The target is the Holliday junction resolvasome RuvABC endonuclease subunit from Alphaproteobacteria, possibly a single domain of it. Its site sets a mixed chemical problem. A strand running from Gly22 to Ser26 offers backbone groups for pairing, while Trp16, Val18, Ile23, Leu53 and Leu57 present nonpolar surface that favors burial. Charged and polar residues, among them Arg21, Glu56, His131, Asp132 and Glu138, lie around these. A binder therefore has to pair with the strand, cover the greasy surface and match the charges at once. All structures and all gains, losses and null effects described here are computed estimates, not measurements.

The target sequence is: MTDTIVALDLGTKTGWAVHARGIITSGTLTMAAGRFDGGGMRFLKFRRWLDTLLAELGGEITALHFEAVRRHAGTDAAHVYGGLQAVLTSWCEEKQVPYSGVGVGVWKRHVVGKGNASKDDVKHELRRRGHDPADDNEADAIAIALWATETAGGVG

The parent is a 65-residue minibinder. Its first strand pairs with the target strand through the backbones of Arg6, Thr8 and Ala10, and side chains from its third, fourth and fifth strands cover the nonpolar surface. Each variant below is compared with the parent current at that point.

The starting binder sequence is: EERFPRSTAADDDVEFLDEYEIRLPGDPDATYRLRIFRNKDGEILLVLLREEGGNFFFSIFRVAQ

Here is the predicted structure of the unmutated complex.
């Protein structure tokens, strides 16, 4: 009854969505480091956010899913993604939260019906289902949550 | 992003009822938004959304057994 699924679209602007008790709650988290911040500050901010999220959920996350990204626009984007993923997966290990990555084609095929769906296709389908993402990052996170609950929640 | 998180029904088994903006005496600098849902079992579900210092957080509660 009380499965809690967390979905993340990692990046400097990270989309997040939580499915719990038939409700999806979602938003976007910005972790841009200031020009004068050390390189680790965004990762500390992300870890603090994860700690807060877990506490807000009563200490229970059934499973966490993030978008597995294989290609990036450039080296800096790849390093940010890799760093955030390292923080996330190490945090999940520490908190004993089951986690997995999901390919973009996989969740797009489930939610929209085609693995190469456009950004507009995704947002259109989410709105048709009654969701209201503010941007593409939030939209992707909601879609991942729908995939996770409609496949993993259905089998788990 | 500094806007409040959003909460929507994930399927037809949950119905959105109402929304309020509130401030709590113990946390006067935080702005909260309360969204109220009802599931098919008749349970009332509350999602408390809050903004704090440019970050967004939420809590979810079940009121009925």
């Amino acid at each position: 009854m009380t499965d809690t699924i967390v979905a993340l679209d990692l990046g400097t602007k990270t989309g997040w969505a939580v499915h719990a008790r038939g409700i999806i709650t979602s938003g976007t988290l910005t972790m841009a480091a200031g020009r004068f911040d050390g390189g680790g500050m965004r990762f500390l901010k992300f870890r603090r956010w994860l700690d807060t999220l877990l506490a807000e959920l009563g200490g229970e996350i059934t499973a966490l899913h993030f978008e597995a990204v294989r290609r990036h626009a450039g080296t800096d984007a790849a390093h940010v993604y890799g760093g955030l993923q390292a923080v996330l997966t190490s945090w999940c290990e520490e908190k004993q939260v089951p986690y997995s990555g999901v390919g973009v084609g996989v969740w797009k095929r489930h939610v929209v019906g085609k693995g190469n769906a456009s950004k507009d296709d995704v947002k259109h389908e989410l709105r048709r289902r009654g969701h209201d993402p503010a941007d593409d990052n939030e939209a992707d996170a909601i879609a991942i949550a729908l995939w996770a609950t409609e496949t993993a929640g259905g089998v788990g | 992003e500094e806007r409040f998180p959003r909460s929507t029904a994930a399927d037809d088994d949950v119905e959105f009822l109402d929304e309020y903006e509130i401030r709590l005496p113990g946390d006067p600098d935080a702005t909260y938004r309360l969204r109220i849902f009802r599931n098919k079992d008749g349970e009332i579900l509350l999602v408390l959304l809050r903004e704090e210092g440019g970050n967004f957080f939420f809590s979810i509660f079940r009121v009925a057994q």

The first variant carries p.Phe56Thr, in the fifth strand. In the parent, Phe56 lies only lightly against the target's Thr28 and Trp49. The predicted binding call is weakened relative to the parent. Thr56 hydrogen-bonds to Trp16 and to the backbone of Thr28, and its own backbone bonds to Trp49; the neighboring Asn55 also gains contacts with Leu29 and Thr30. Elsewhere, Arg6 loses its salt bridge with Glu138 and its contact with Ala134, and Thr8 loses its hydrogen bond to His131. The new polar contacts probably do not repay these losses and the missing aromatic ring.

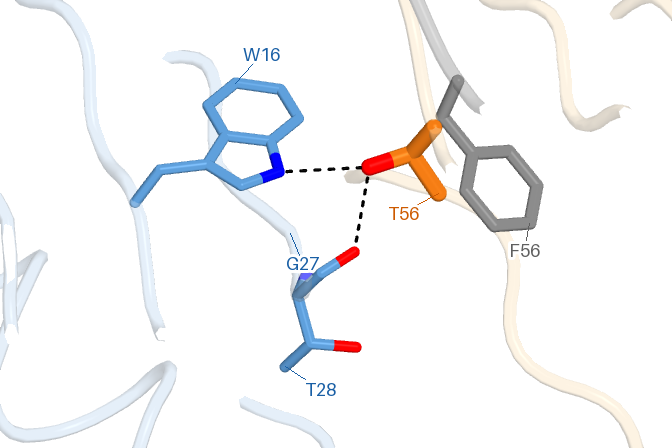
Close-up of p.Phe56Thr, with the old side chain in gray, the new one in orange and the target's Trp16, Gly27 and Thr28 in blue. In every panel, a dashed line is a polar contact in that particular model; the text goes by what most predictions agree on, which may be fewer bonds.

The next variant combines p.Thr8Ser and p.Asp11Trp. Thr8, in the first strand, pairs with the backbone of the target's Ile24 and both hydrogen-bonds to and packs against His131; Asp11, in a loop, makes slight contact with Gly22. When it comes to this pair, predicted binding gets much worse. The model gives no reliable placement for either new residue. Serine keeps the hydroxyl but loses a methyl group, and tryptophan puts a large nonpolar ring where a small charged residue was; the second change is the more drastic, though the pair cannot be separated.

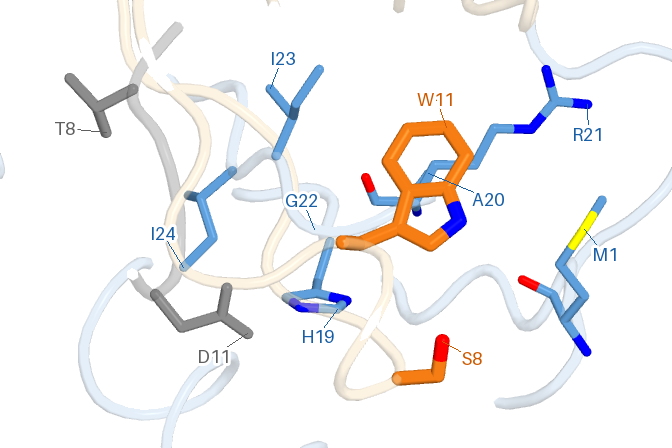
Close-up of p.Thr8Ser and p.Asp11Trp, laid onto the earlier design's pose, near the target's Arg21, Gly22, Ile23 and Ile24.

Two aromatic residues change together in p.Phe37Met and p.Phe57Tyr. Phe37, in the third strand, packs against the target's Ile23, and Phe57, in the fifth, against Thr52 and Glu56. The double variant shows much poorer predicted binding. Its pose is too uncertain to read contacts from. Both mutations alter nonpolar aromatic surface, one by removing the ring and the other by adding a polar hydroxyl, and either could contribute.

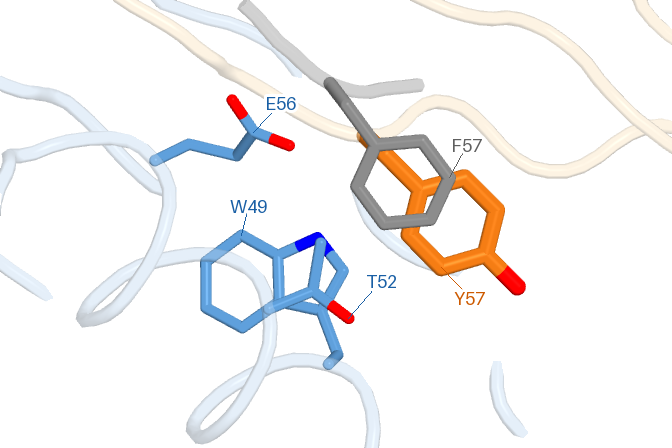
Close-up of p.Phe57Tyr beside the target's Trp49, Thr52 and Glu56.

The mutation p.Asn39Thr also falls in the third strand, but at a residue with no lasting contact with the target. The predicted call is again weakened relative to the parent. Thr39 makes no lasting contact either, so the interface does not explain the loss; an effect within the binder itself is possible.

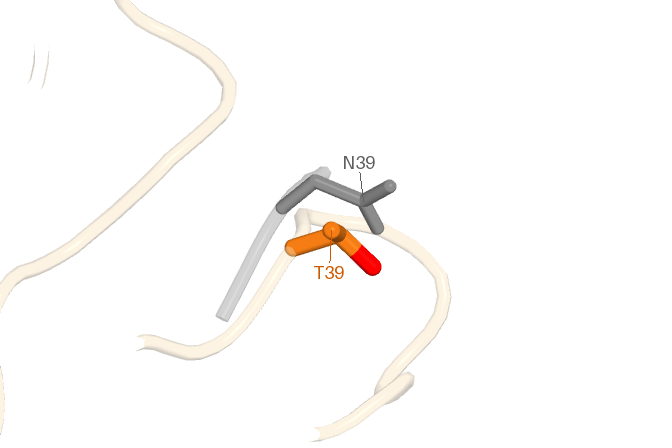
Close-up of p.Asn39Thr, where no target residue is close enough to be drawn.

In the next variant, p.Phe37Val and p.Phe58Leu both shorten nonpolar side chains. Phe37 covers the target's Ile23, while Phe58, in the fifth strand, sits among Trp16, Val18, Thr25, Leu53 and Leu57. With both mutations in place, binding is predicted to get much worse. No trustworthy pose emerges. Valine and leucine remain nonpolar, so lost size and aromaticity are the likelier problem, although the two positions are not tested apart.

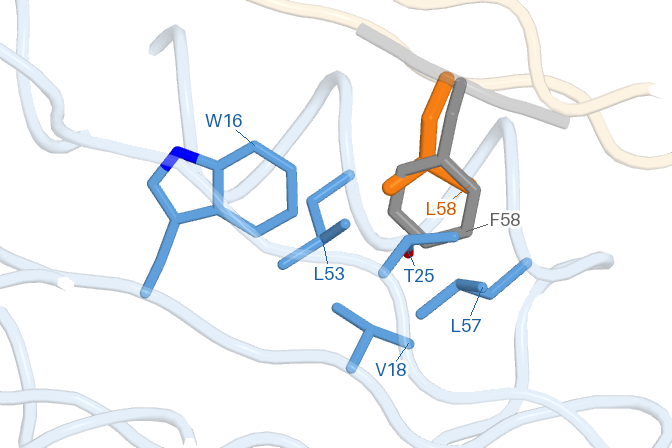
Close-up of p.Phe58Leu among the target's Trp16, Val18, Thr25, Leu53 and Leu57.

The pair p.Arg6Tyr and p.Val14Ile joins a charge-removing mutation to a conservative one. Arg6, in the first strand, pairs with the backbone of the target's Ser26, hydrogen-bonds to the backbone of Asp132, packs against Asp132 and Ala134, and forms a salt bridge with Glu138. Val14, in the second strand, packs against Gly22. This variant shows much poorer predicted binding. Its modelled contacts are unreliable, but tyrosine cannot replace arginine's positive charge opposite Glu138. That is the plainer suspect, without clearing Ile14.

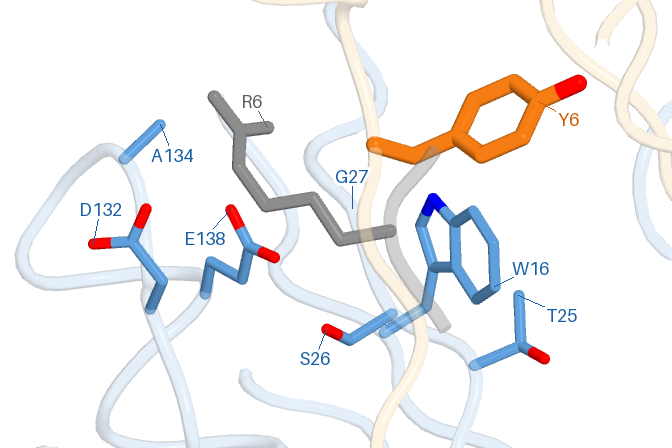
Close-up of p.Arg6Tyr near the target's Ser26, Asp132, Ala134 and Glu138.

The mutation p.Ser7Glu acts alone, in the first strand. Ser7 lies lightly along the target's Ile23, Ile24 and Thr25. The predicted binding call is strongly weakened relative to the parent. Glu7 has no dependable placement. A likely reason is that a larger, negatively charged side chain is poorly suited to a place beside two isoleucines.

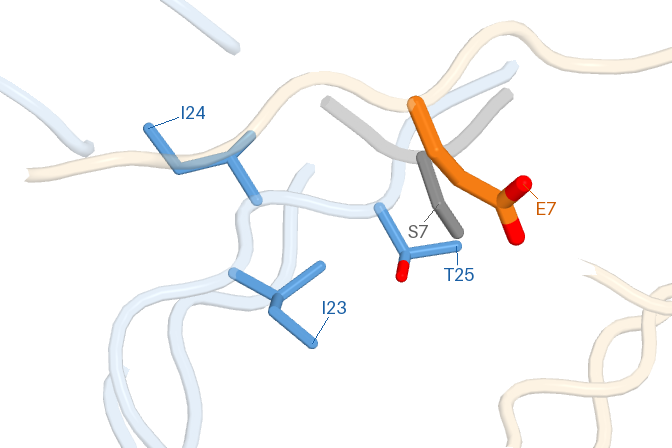
Close-up of p.Ser7Glu beside the target's Ile23, Ile24 and Thr25.

In the fifth strand, p.Ser59Pro replaces a residue that hydrogen-bonds to the target's Glu56. Predicted binding gets worse with this mutation. The binder shifts in its modelled pose, and Pro59 only grazes Glu56 and Leu57. Arg6 loses its hydrogen bond to the backbone of Asp132 and its salt bridge with Glu138, and Phe57 no longer packs against Glu56. Proline lacks the hydroxyl that serine offers to Glu56, which probably accounts for part of the loss.

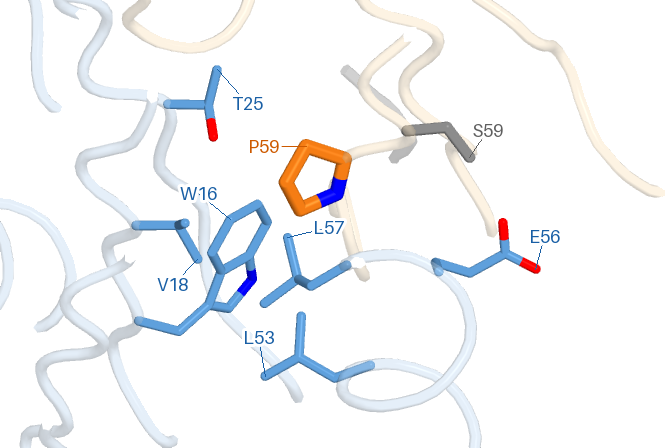
Close-up of p.Ser59Pro near the target's Glu56 and Leu57.

The variant p.Pro5Asp changes the loop residue that leads into the first strand, where Pro5 packs against the target's Trp16. This variant shows poorer predicted binding. The new residue cannot be placed with confidence. Exchanging a nonpolar ring for a negative charge beside tryptophan is a plausible cause.

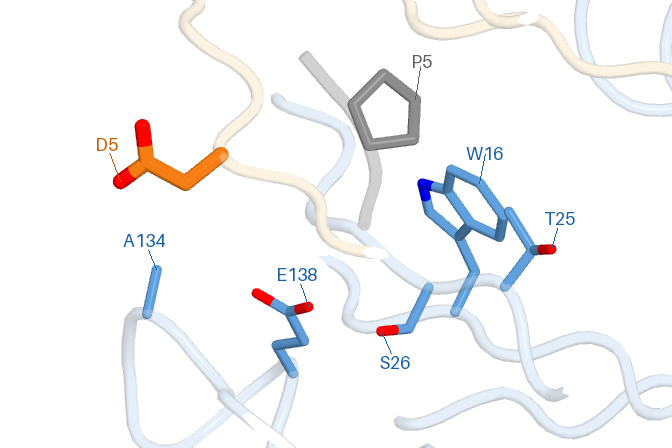
Close-up of p.Pro5Asp, laid onto the earlier design's pose, near the target's Trp16, Ser26 and Glu138.

Position 5 changes again in p.Pro5Val, now together with p.Ala9Leu. Pro5 covers the target's Trp16, and Ala9, in the first strand, lies close to Gly22 and His131 without packing firmly on either. The predicted call is much weaker relative to the parent. No dependable contacts can be assigned. Since valine is also nonpolar, polarity does not explain this result; the larger Leu9 may crowd its surroundings, or valine may not substitute for the proline ring.

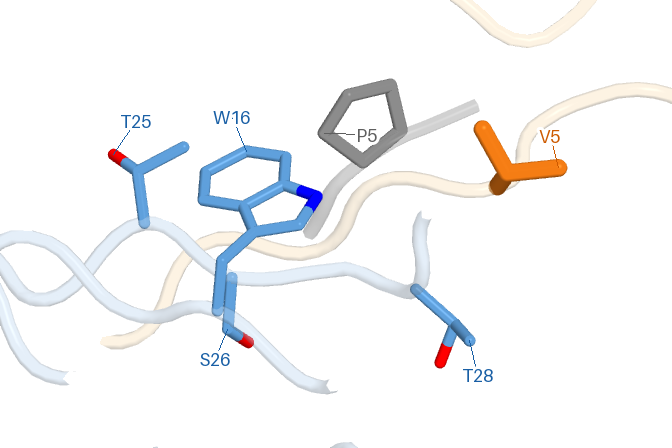
Close-up of p.Pro5Val, laid onto the earlier design's pose, near the target's Trp16, Thr25 and Ser26.

The mutation p.Ala10Tyr enlarges a small loop residue at the end of the first strand. Ala10 pairs with the backbone of the target's Gly22 and packs against Ile24. With Tyr10, predicted binding gets much worse. The modelled pose is not firm enough to interpret in detail, but the bulk of tyrosine is probably hard to fit where alanine sits close to the target.

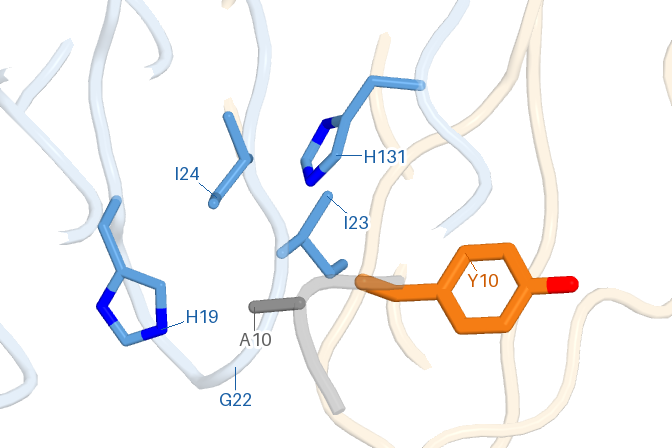
Close-up of p.Ala10Tyr near the target's Gly22, Ile24 and His131.

At the start of the chain, p.Glu1Ile replaces a loop residue that has only a glancing contact with the target's Thr30. The variant shows poorer predicted binding. Ile1 makes no lasting contact, and Arg6 loses both its packing on Ala134 and its salt bridge with Glu138. The weakened Arg6 contacts fit the outcome, but why a change at position 1 should disturb them is not evident.

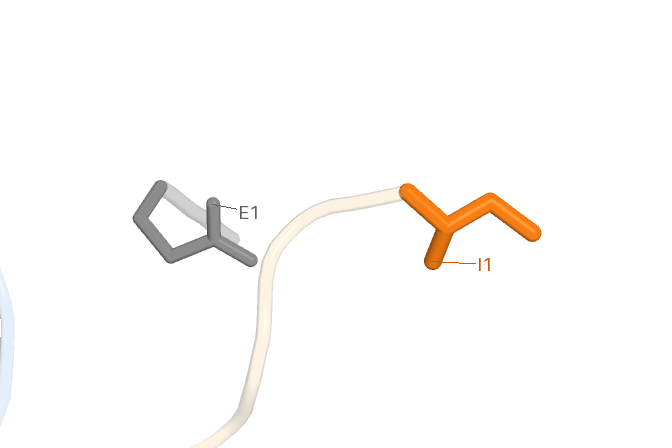
Close-up of p.Glu1Ile, with the old binder laid onto the new pose and no target residue close enough to be drawn.

The next variant pairs p.Ala9Arg with p.Leu45Tyr. Ala9 lies near the target's Gly22 and His131, and Leu45, in the fourth strand, packs against Arg21 and Ile23. The predicted binding call is far weaker relative to the parent. Neither new side chain has a trustworthy position. A long, charged arginine may be hard to accommodate in place of alanine, but Tyr45 changes too, so the blame remains open.

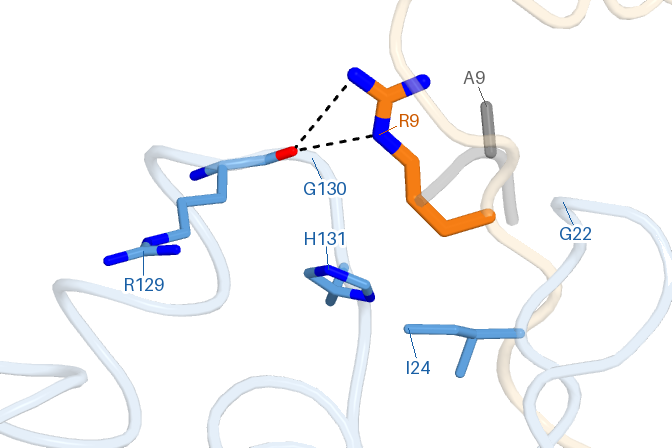
Close-up of p.Ala9Arg near the target's Gly22, Gly130 and His131.

Two first-strand residues change in p.Ser7Ala and p.Ala9Pro. Ser7 runs lightly past the target's Ile23, Ile24 and Thr25, and Ala9 past Gly22 and His131. With this pair, predicted binding gets better, and the double mutant becomes the parent. Ala7 and Pro9 keep the same light contacts, while Phe57 loses its packing on Glu56, so the contacts do not account for the gain. Both new residues are compact and nonpolar, which may suit this stretch; how much each contributes is unknown.

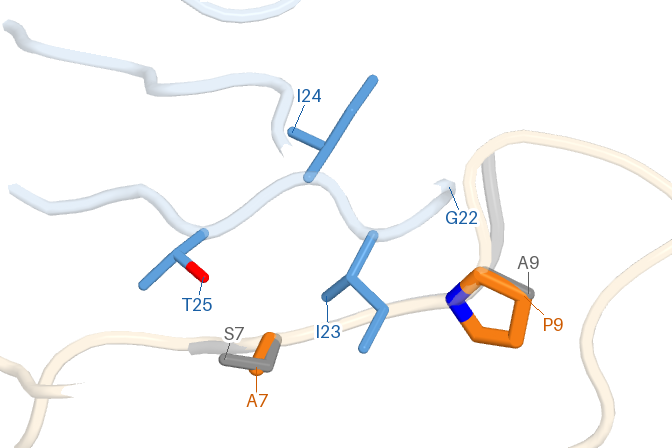
Close-up of p.Ser7Ala and p.Ala9Pro near the target's Gly22, Ile23, Ile24 and Thr25.

The mutation p.Gly54Met gives a side chain to a loop residue just before the fifth strand, where Gly54 comes only lightly near the target's Leu29. This variant shows better predicted binding and is the new parent. Met54 packs against Leu29 and Trp49. In exchange, Arg6 loses its hydrogen bond to the backbone of Asp132, and Phe58 loses its packing on Trp16 and Leu53. The added nonpolar contact probably outweighs these losses.

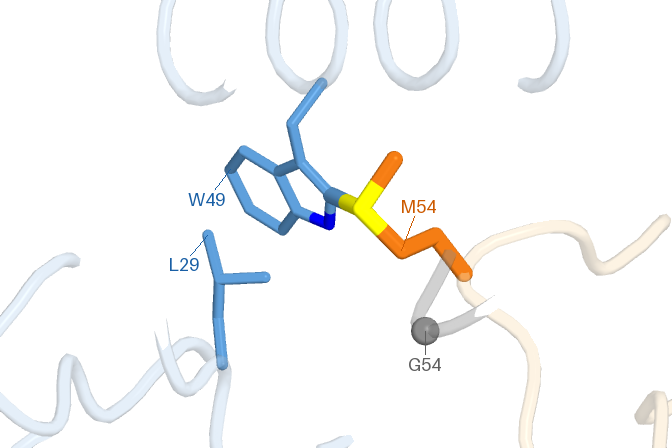
Close-up of p.Gly54Met, with the old binder laid onto the new pose, near the target's Leu29 and Trp49.

The mutation p.Arg3Asn removes a positive charge from a loop residue that has no lasting contact with the target. The predicted call is weakened relative to the parent. Asn3 likewise makes no lasting contact, and Arg6 even gains a hydrogen bond to the backbone of Asp132 and packing on Ala134. The contacts thus leave the loss unexplained.

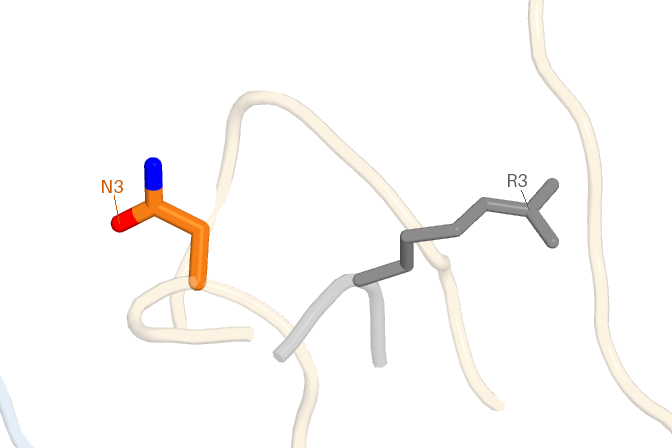
Close-up of p.Arg3Asn, with the old binder laid onto the new pose and no target residue close enough to be drawn.

Next, p.Pro5Gly and p.Ala10Ser are combined. Pro5 packs against the target's Trp16; Ala10 pairs with the backbone of Gly22 and packs against Gly22 and Ile24. With both mutations, predicted binding gets much worse. Gly5 merely grazes Ser26, leaving Trp16 without that cover. Ser10 keeps the backbone pairing and adds hydrogen bonds to His19 and to the backbone of Gly22, while Arg6 packs against Glu138 and Arg62 comes near the like-charged Arg21. The lost nonpolar contact with Trp16 may matter most, but the pair does not prove it.

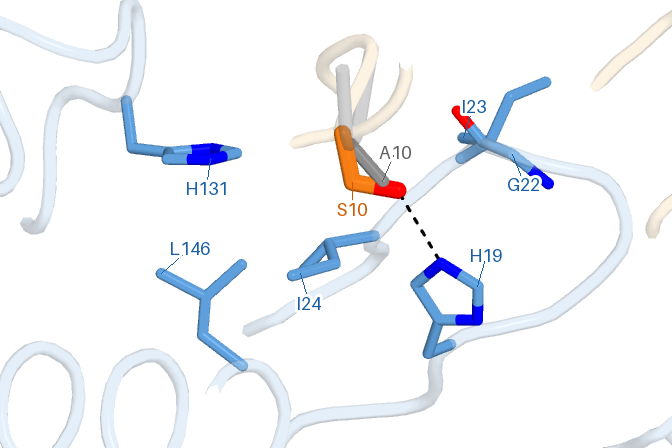
Close-up of p.Ala10Ser near the target's His19, Gly22 and Ile24.

Finally, p.Leu45Tyr is tested without a partner. In this parent, Leu45 packs against the target's Ile23. The variant shows essentially unchanged predicted binding, and the parent is retained. Tyr45 packs against Arg21 instead of Ile23, while Met54 gains contact with the target's Lys45 and Ser59 hydrogen-bonds to Glu56. Exchanging one contact for others may leave the balance nearly even.

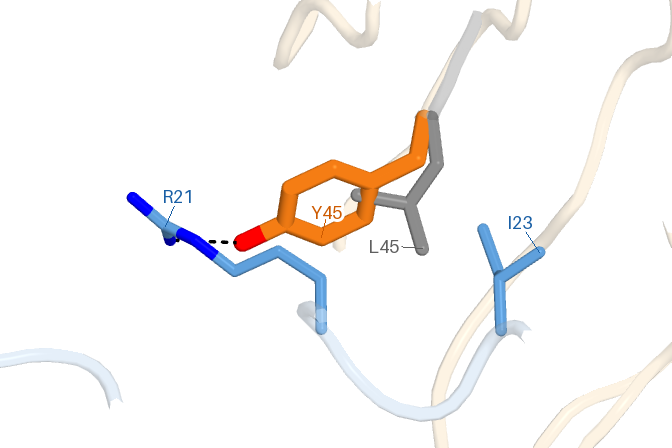
Close-up of p.Leu45Tyr between the target's Arg21 and Ile23.

The best design overall therefore carries p.Ser7Ala, p.Ala9Pro and p.Gly54Met, and its predicted binding is far better than that of the starting binder. Its interface is modelled with confidence.

The final binder sequence is: EERFPRATPADDDVEFLDEYEIRLPGDPDATYRLRIFRNKDGEILLVLLREEGMNFFFSIFRVAQ

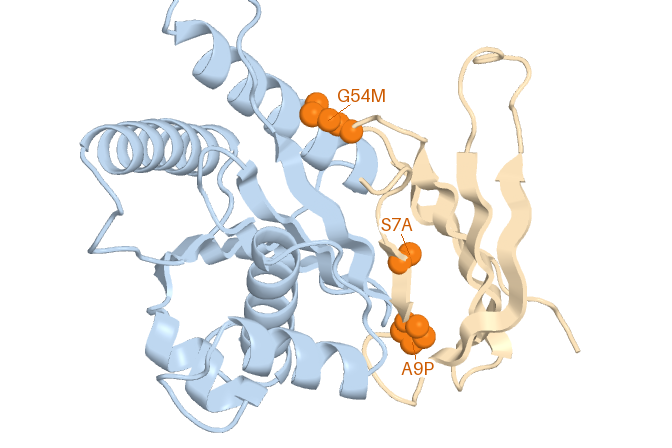
The whole final complex, with the target in pale blue, the binder in pale orange and the side chains that differ from the start as orange spheres.

Taken together, the predictions favor a binder whose first strand pairs closely with the target's Gly22, Ile24 and Ser26 through positions 10, 8 and 6. Along this strand, position 6 appears to need a positive charge facing Glu138, though its only replacement is tested beside another mutation. Positions 7 and 9 favor small or compact nonpolar residues: alanine and proline succeed together, glutamate at 7 fails alone, and leucine or arginine at 9 fails in company. Position 10 favors alanine; tyrosine is clearly disfavored, and serine is unproven because it arrives with Gly5. Proline is the best residue seen at position 5, against Trp16, where aspartate alone is worse and valine and glycine fail in pairs.

The nonpolar surface calls for nonpolar side chains of sufficient size. Phenylalanine is favored at 56 over threonine, even though threonine forms more hydrogen bonds. It also remains the best choice seen at 37, 57 and 58, although those positions are tested only in pairs. Methionine at 54, reaching Leu29 and Trp49, is the clearest single gain. Position 45 tolerates either leucine or tyrosine in the improved design, and serine at 59 is preferred to proline, near Glu56.

What the predictions advise against is negative charge at positions 5 and 7, great bulk at position 10, and polar replacement of the aromatic residue at 56. They also caution against treating residues without lasting contacts as free to change, since mutations at 1, 3 and 39 all weaken predicted binding for reasons the interface does not fully show.